Side-chain swaps in a nanobody against a bacterial HNH endonuclease

Target, HNH endonuclease: MTTNYTNTFIAVAPDCPVVVAEAPPVTATPTVAALQFELISEHPYEMTSDEILFAVHAIRNSISEAERAVGWERFFAKDQACLRASPLGKRYGWGTHHDADGRVALHGIGTPEYDRLAYRTDITHKAAMRSSRA

Starting nanobody, numbered sequentially along its chain: EVQLQASGGGLVQAGGSLRLSCAASGSIDTFISMAWYRQSPGKERELVAKSIVGFARYADSVKGRFTISNDAAKNTVDLQMNSLKPEDTAVYYCNAKRILRSGGQYVLEDVWGQGTQVTVSS

Structure prediction before any mutation:
Amino acid sequence: MTTNYTNTFIAVAPDCPVVVAEAPPVTATPTVAALQFELISEHPYEMTSDEILFAVHAIRNSISEAERAVGWERFFAKDQACLRASPLGKRYGWGTHHDADGRVALHGIGTPEYDRLAYRTDITHKAAMRSSRA
Amino acid sequence: EVQLQASGGGLVQAGGSLRLSCAASGSIDTFISMAWYRQSPGKERELVAKSIVGFARYADSVKGRFTISNDAAKNTVDLQMNSLKPEDTAVYYCNAKRILRSGGQYVLEDVWGQGTQVTVSS
């Protein structure tokens, strides 16, 4: 299975509570959202969604480099939630742009780049999942 | 407090091989990325290879010739350079990034090693 998108902008959720993007909160151990934030914001357009999701999994479960190929197969043998389900877009105001190679960058609400991507007509548009049912 | 030390540079004939090592003063498992950059005289520093939690990326000019890898036993990130060309002559620098928790925020520690000279003669 894959979580990758190509040529797609995932806008923040319709019920995202912020009007300016903000970093996920700091905890004793980094959350999934905090690790996604650091990986993507430091490596814009360098990782696919699948690579980001697996990298977070590997960090949180201390998967060694030697075990990563098997770990990858095991991880994606189950359905994995895509970045539409991430708190980055649901709560913290981060859109994700997935380029032609499926590589991801973050763009925060309240910035010109977010607005430019949100109004592009030559790419697919999706929204992050709502935090609550309507 | 984390320090990086690059080593393994030297003079080599075209077509030869070298292995660079970047030793870290802390566990390499705590880094989210490690990278090798190079700088030739009169040029900007350029990315050679990067490992982002084990996912390798390479500059087009070195694909198929260079391999980045972690050596947990030595606590190093290595760059195996094969089929070396005179245009690979440069000072090579290693870089690492890790997430630190500081003052109620996550901050990114960005650490650079001192360079190691690689010279490839024709």
């Amino acid at each position: 299975m894959t979580t990758n998108y190509t040529n797609t902008f995932i806008a923040v959720a319709p019920d995202c509570p912020v009007v300016v993007a903000e970093a996920p909160p700091v905890t004793a151990t980094p959350t999934v959202a905090a690790l996604q934030f650091e990986l993507i914001s430091e490596h814009p357009y360098e990782m696919t969604s699948d690579e980001i999701l697996f990298a977070v999994h590997a960090i949180r479960n201390s998967i060694s480099e030697a075990e990563r190929a098997v770990g990858w197969e095991r991880f994606f043998a189950k359905d994995q939630a895509c970045l539409r389900a991430s708190p980055l877009g649901k709560r913290y105001g981060w859109g994700t742009h997935h380029d032609a190679d499926g590589r991801v960058a973050l763009h925060g609400i309240g910035t010109p780049e977010y607005d430019r991507l949100a109004y592009r007509t030559d790419i697919t548009h999706k929204a992050a999942m709502r935090s609550s049912r309507a | 407090e984390v320090q990086l030390q690059a080593s393994g540079g030297g003079l080599v004939q075209a077509g030869g091989s070298l292995r660079l090592s970047c030793a870290a003063s802390g566990s390499i498992d705590t880094f989210i990325s490690m990278a090798w950059y190079r700088q030739s005289p009169g040029k900007e520093r350029e990315l050679v290879a990067k490992s982002i939690v084990g996912f390798a990326r390479y500059a087009d000019s070195v694909k198929g010739r260079f391999t980045i890898s972690n050596d947990a036993a030595k606590n190093t990130v290595d760059l195996q350079m094969n089929s070396l060309k005179p245009e690979d002559t440069a000072v090579y620098y290693c870089n690492a990034k890790r997430i630190l928790r500081s003052g109620g925020q996550y901050v990114l520690e960005d650490v650079w090693g001192q360079g190691t000279q690689v010279t490839v003669s024709s």

All structures and binding effects were predicted from computer-built interfaces, and none was measured.

1. Should R57E/Q105W be adopted, the prediction ran, the target would be held far more weakly. In CDR2 of the starting template, Arg57 had formed a salt bridge with target Glu51 and a hydrogen bond to the backbone of Glu46. Glutamate could supply neither and may have been repelled. Gln105 in CDR3 had only grazed target Val26. The variant had no reliable pose, and the template stood.

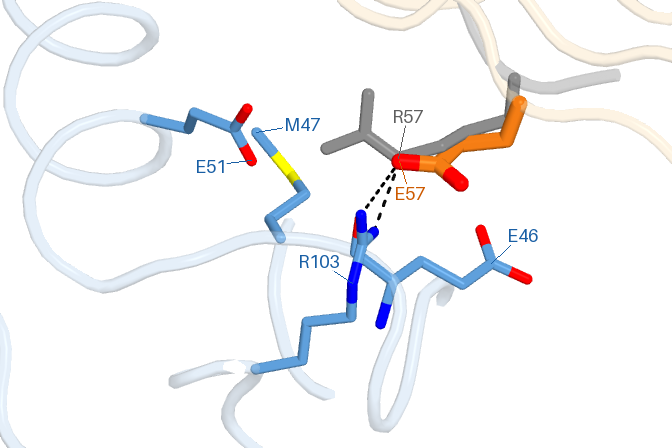
R57E near target Glu46, Met47, Glu51 and Arg103, with the old side chain gray, the new one orange and target residues blue. Here and below, any dashes link polar atoms that lie close in one sampled model; some don't hold up in repeat predictions, and the text doesn't count them.

2. Consider K97R/Q105L/L108I, all in CDR3. Predicted affinity rose greatly. Lys97 had paired with target Glu42 alone, whereas arginine, with its broad guanidinium group, bridged both Glu38 and Glu42. Leu105 packed against the target loop at Val26 and Thr27, and residue 108 moved its contact from target Glu42 to Glu38. Better charge pairing and nonpolar contact may both have helped, and all three swaps entered the template.

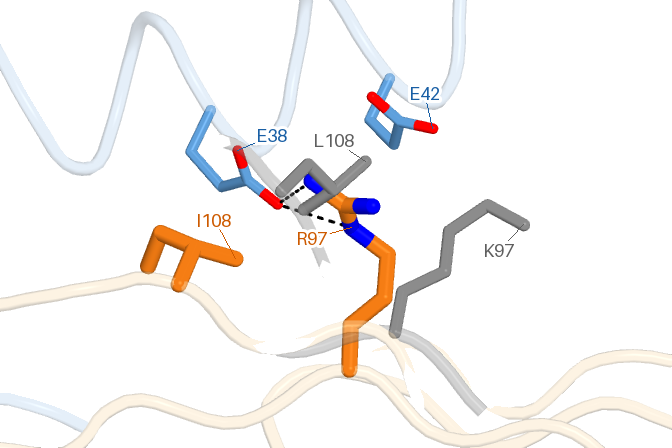
K97R and L108I with target Glu38 and Glu42.

3. The K50R/I99V/G104R variant was predicted to bind far worse than the template. In CDR2, Arg50 kept the salt bridge to target Glu46 but lacked lysine's hydrogen bond to His43. In CDR3, the shorter Val99 lost isoleucine's contact with target Pro30, and residue 104 stayed peripheral. Binder Arg97 also let go of target Glu38. Even conservative swaps could apparently disturb the fit, and none was kept.

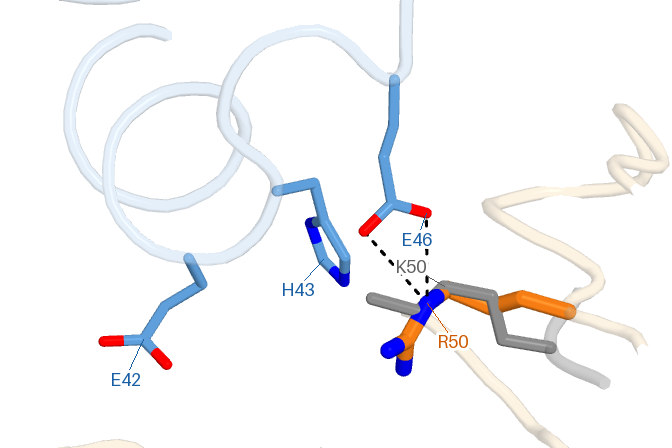
K50R with target Glu42, His43 and Glu46.

4. According to the structural model, V53W/F55Y sharply decreased binding. In the template's CDR2, Val53 rested on the target helix at Ala55 and Ile59, and Phe55 lay against target Glu51, Phe54 and Trp72. A bulky indole or an added hydroxyl may have crowded these sites, but no dependable pose emerged to show it. The template remained.

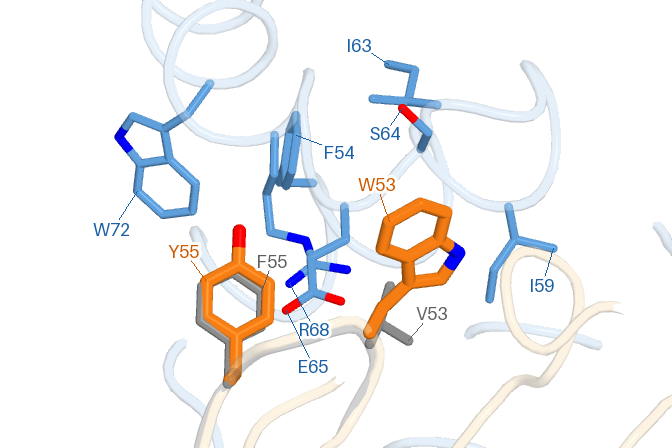
V53W and F55Y with target Phe54, Ile59, Glu65, Arg68 and Trp72.

5. With K50H/G54R/F55N in place, the target was expected to be held far more weakly. These CDR2 swaps removed the lysine paired with target Glu46, put a long cation where glycine had skirted target Arg68, and replaced the ring beside target Trp72 with a small amide. Any of them could have been costly. The pose was uncertain, and the variant was dropped.

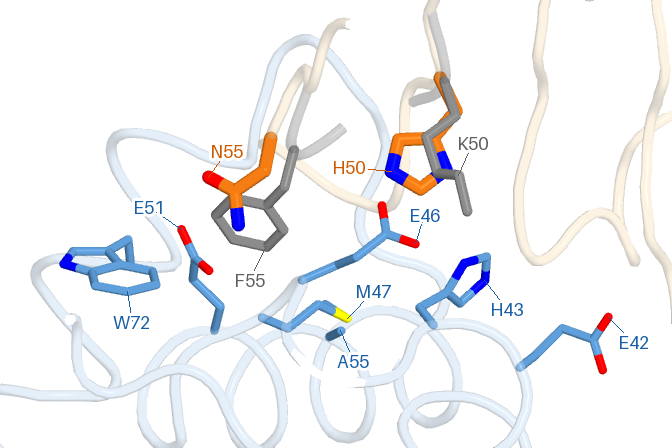
F55N and K50H with target His43, Glu46, Met47, Glu51 and Trp72, the variant laid onto the earlier design's pose.

6. Next came R57E/R97W. Computed affinity fell steeply. Binder Glu57 paired with target Arg103, whose like charge had been close to Arg57, but it gave up Glu51. Trp97 abandoned the salt bridges to target Glu38 and Glu42 and, in a shifted pose, lay against Leu39, His43, Glu46 and Met47. The new contacts seemingly could not replace the old charge pairs, and the template kept both arginines.

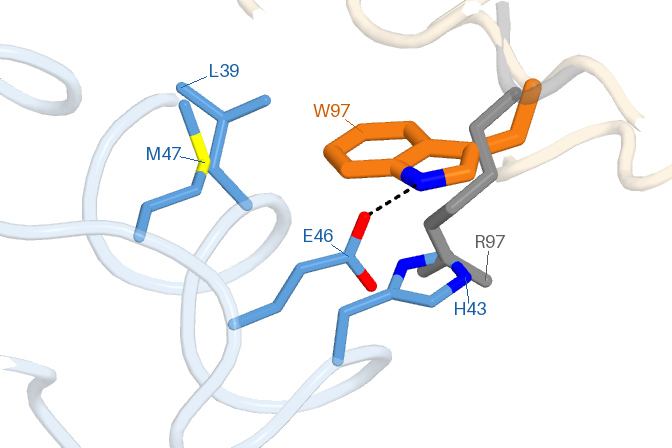
R97W with target Leu39, His43, Glu46 and Met47, the old binder laid onto the new pose.

7. The F55I/G104Y variant bound worse in the prediction. Ile55 still touched target Glu51 but no longer Phe54 or Trp72, and binder Val53 lost its backbone hydrogen bond to target Arg68. Tyr104 merely brushed target Thr27 and Ala28. The likely lesson was that a branched aliphatic group could not reach as far as a flat ring. Neither swap was retained.

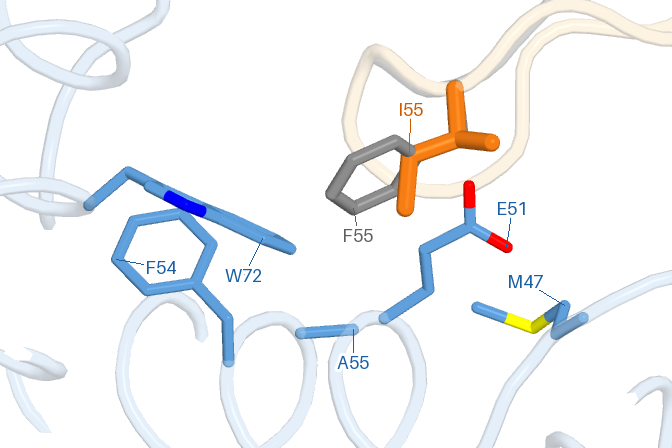
F55I with target Met47, Glu51, Phe54, Ala55 and Trp72.

8. In the model, S33T/R98F increased binding. Ser33 in CDR1 had scarcely reached target His43, while threonine, which adds a methyl beside the hydroxyl, both hydrogen-bonded to it and packed against it. Binder Thr30 and Phe55 gained contacts with target Ile59 and Met47, respectively. Residue 98 in CDR3 made no lasting contact in either form, though an indirect contribution remained possible. This variant became the template.

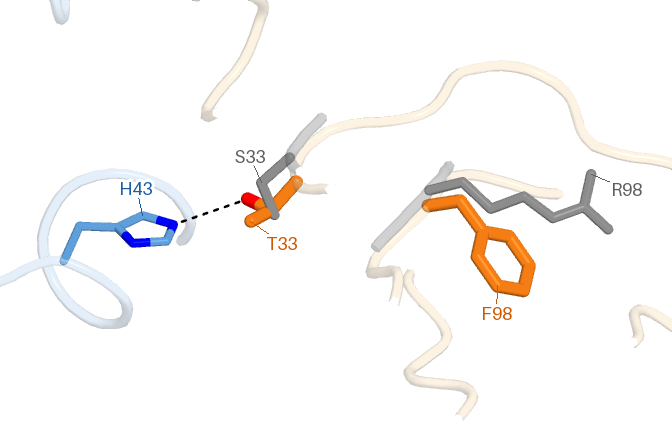
S33T and R98F with target His43.

9. Should R97K/L105Q be adopted, the model indicated, the target would be held more weakly. Both swaps restored starting residues. Lys97 this time bridged both target Glu38 and Glu42, whereas Gln105 left Val26 and Thr27 for Ala28, and the backbone hydrogen bond of binder Tyr106 moved from target Thr27 to Ala28. This suggested, without proving, that leucine was the greater loss. The template was unchanged.

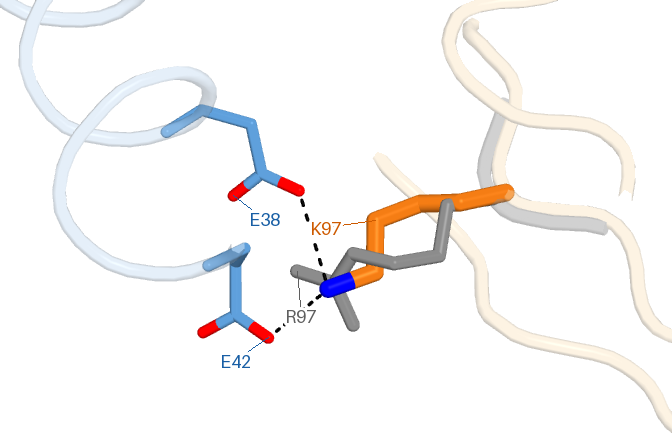
R97K with target Glu38 and Glu42.

10. Consider I32M/F55N/G104F. Predicted affinity was greatly lowered. Met32 in CDR1 kept isoleucine's contact with target Glu38 and added Leu39, while Phe104 only skimmed target Ala28. The conspicuous change was at binder position 55, where phenylalanine had packed against target Met47, Glu51, Phe54, Arg68 and Trp72, and asparagine hardly touched the first two. That vacancy probably outweighed any gain, and the variant was set aside.

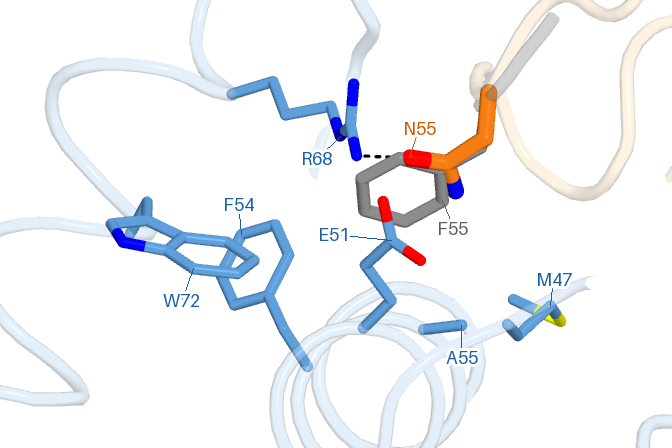
F55N with target Met47, Glu51, Phe54, Arg68 and Trp72.

11. The R97T/L105Y variant was computed to bind worse. Short, neutral Thr97 could not form arginine's salt bridges to target Glu38 and Glu42. Tyr105, though larger than leucine, made only glancing contact with the target loop from Val26 to Ala28. Both CDR3 holds seemed to have loosened, and the template stayed.

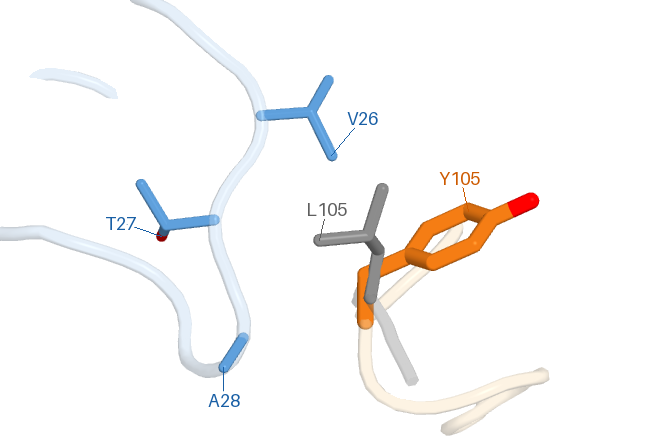
L105Y with target Val26, Thr27 and Ala28.

12. According to the structural model, I52V/Y106H left binding about the same. Val52 in CDR2 packed on target His43 and Met47, as isoleucine had. His106 in CDR3 preserved tyrosine's backbone hydrogen bond to target Thr27 and its contacts with Thr29 and Pro30, and added a hydrogen bond to the Ala28 backbone. Similar shapes apparently did similar work, and the template was not replaced.

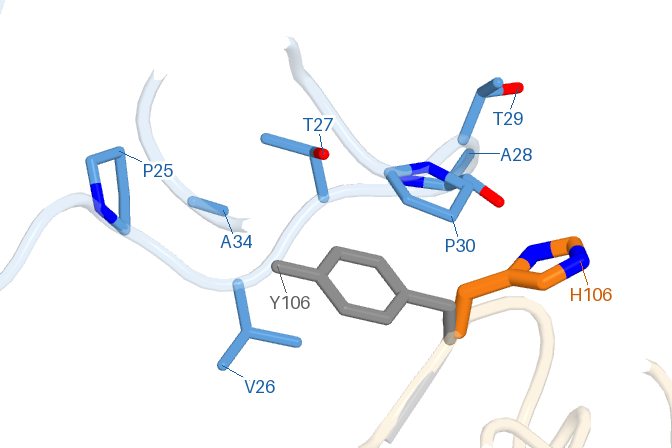
Y106H with the target loop from Pro25 to Pro30, and Ala34.

13. With R97W/I99F/L105V in CDR3, the predicted hold on the target was far weaker. Phe99 reached beyond target Pro30 to Leu35 and Ile59, and Val105 added Ala28 to leucine's contacts. Trp97, however, lay against target Glu38 and Glu42 with no charge to offer them, and binder Tyr106 lost its backbone bond to target Thr27. Extra packing seemed a poor substitute for these polar links, and the swaps were discarded.

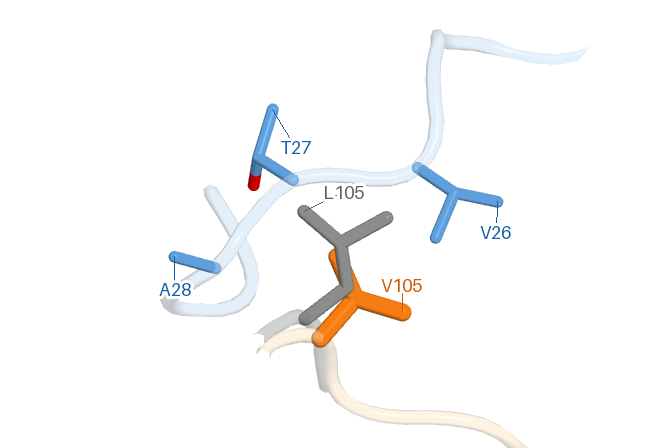
L105V with target Val26, Thr27 and Ala28.

14. Take I52Q/V53W. Modelled affinity dropped sharply. Polar Gln52 kept target Met47 but lost His43, as did binder Thr33. Trp53 covered target Ala55 and Ile59 as valine had, but without the backbone hydrogen bond to Arg68, and binder Arg57 lost its salt bridge to target Glu51. The pair appeared to unseat CDR2, so the template was retained.

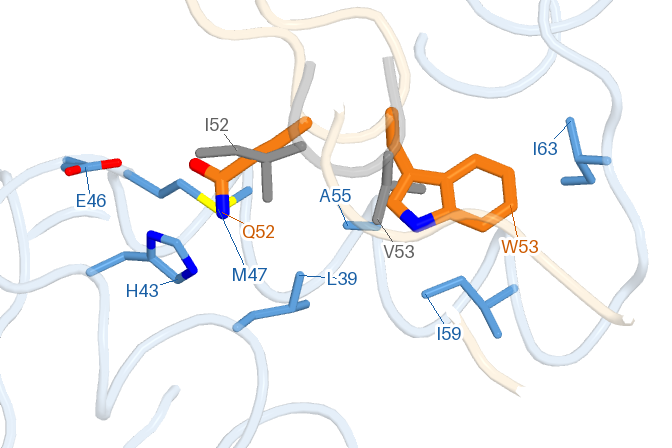
V53W and I52Q with target His43, Met47, Ala55 and Ile59.

15. The I52P/G54K/G104Y variant was predicted to bind far worse and had no trustworthy pose. Ile52 had rested on target His43 and Met47, while both binder glycines had been marginal, Gly54 near target Glu65 and Arg68, and Gly104 near Ala28. Introducing proline or removing a flexible glycine may have distorted CDR2. Nothing was carried forward.

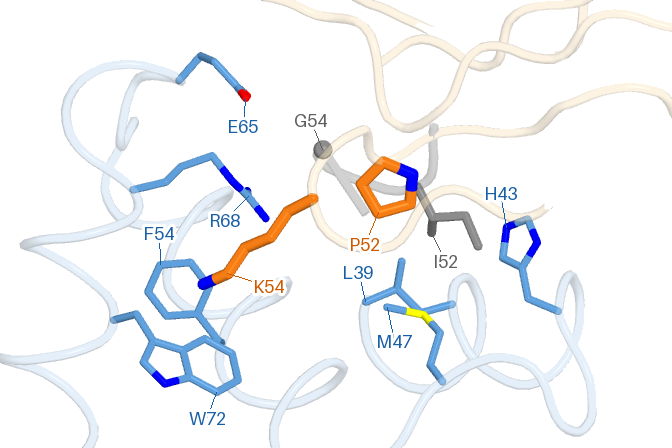
I52P and G54K with target His43, Met47, Glu65 and Arg68, the variant laid onto the earlier design's pose.

16. In the model, F55N/G104V/L105A decreased binding. Asn55 again left the patch around target Phe54 and Trp72 uncovered, and Ala105 was too short to pack as leucine had on target Val26 and Thr27. Val104 gained a backbone hydrogen bond to target Ala28, which may have softened the loss. The template stood.

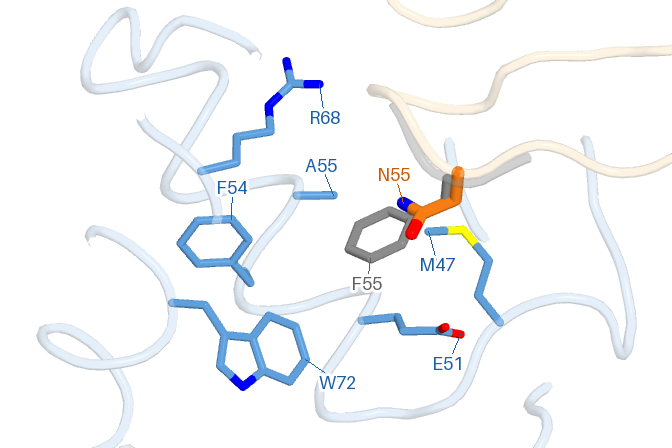
F55N with target Met47, Glu51, Phe54, Arg68 and Trp72.

17. Should V53Y/R101I be adopted, the prediction ran, the target would be held more weakly. Tyr53 kept valine's contacts, added target Ala58 and hydrogen-bonded to the backbone of target Ile63. Residue 101 in CDR3 only grazed target Ala28 in either form, and binder Ile99 slipped off target Pro30. The contacts did not clearly explain the decline, and the swaps were not kept.

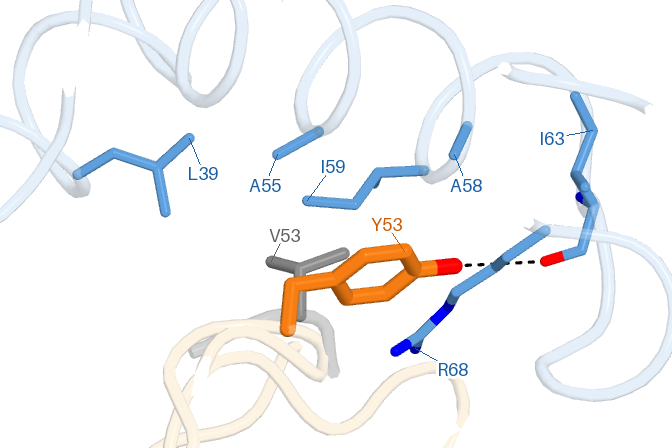
V53Y with target Ala55, Ala58, Ile59, Ile63 and Arg68.

18. Consider I52M/F55P. Predicted affinity was much lower, and no convincing pose was found. Methionine replaced the branched side chain against target His43 and Met47, while proline removed the ring beside target Phe54 and Trp72 and restricted the CDR2 backbone. Proline was the more plausible cause, though untested alone. The template remained.

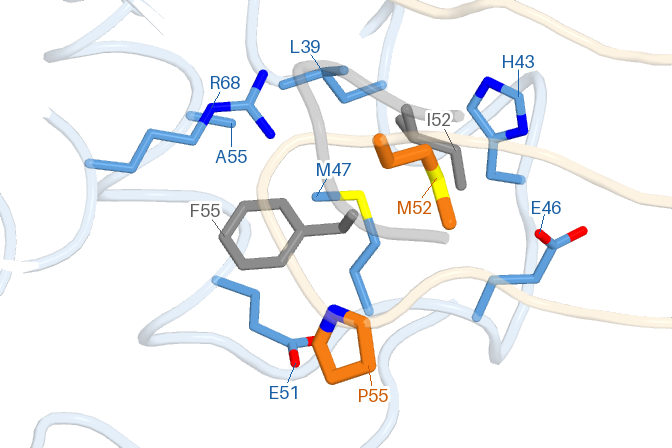
F55P and I52M with target His43, Met47, Glu51 and Arg68.

The best design was variant 8, carrying S33T/K97R/R98F/Q105L/L108I. It had a confidently modelled interface and was predicted to bind far better than the starting nanobody.

Final sequence: EVQLQASGGGLVQAGGSLRLSCAASGSIDTFITMAWYRQSPGKERELVAKSIVGFARYADSVKGRFTISNDAAKNTVDLQMNSLKPEDTAVYYCNARFILRSGGLYVIEDVWGQGTQVTVSS

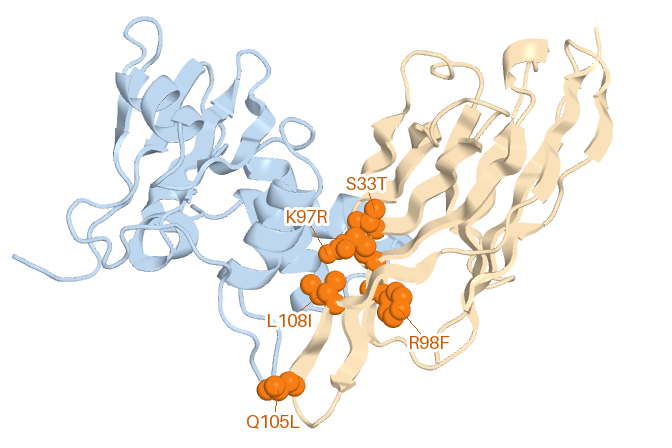
The final complex, with the target pale blue, the binder pale orange and side chains that differ from the start as orange spheres.

The predictions favored a binder that met this target's glutamates with positive charge: Arg97 against target Glu38 and Glu42, Lys50 against Glu46, and Arg57 against Glu51. In CDR2 they favored Phe55 on the patch around target Phe54 and Trp72, compact Val53 on target Ala55 and Ile59, and isoleucine or valine at 52 against target His43 and Met47, with CDR1's Thr33 also engaging His43. Along the target loop from Val26 to Pro30, they favored Leu105, Ile99 and a ring at 106, either tyrosine or histidine, with a backbone hydrogen bond to target Thr27.

Because swaps always came in groups, each preference was an inference. The predictions argued against neutral or acidic residues at binder position 97, charge reversal at 57, large aromatics at 53, replacement of Phe55 or Gly54, and proline in CDR2. No variant that enlarged Gly104 came out ahead, and added contacts did not compensate where salt bridges or aromatic packing had been lost.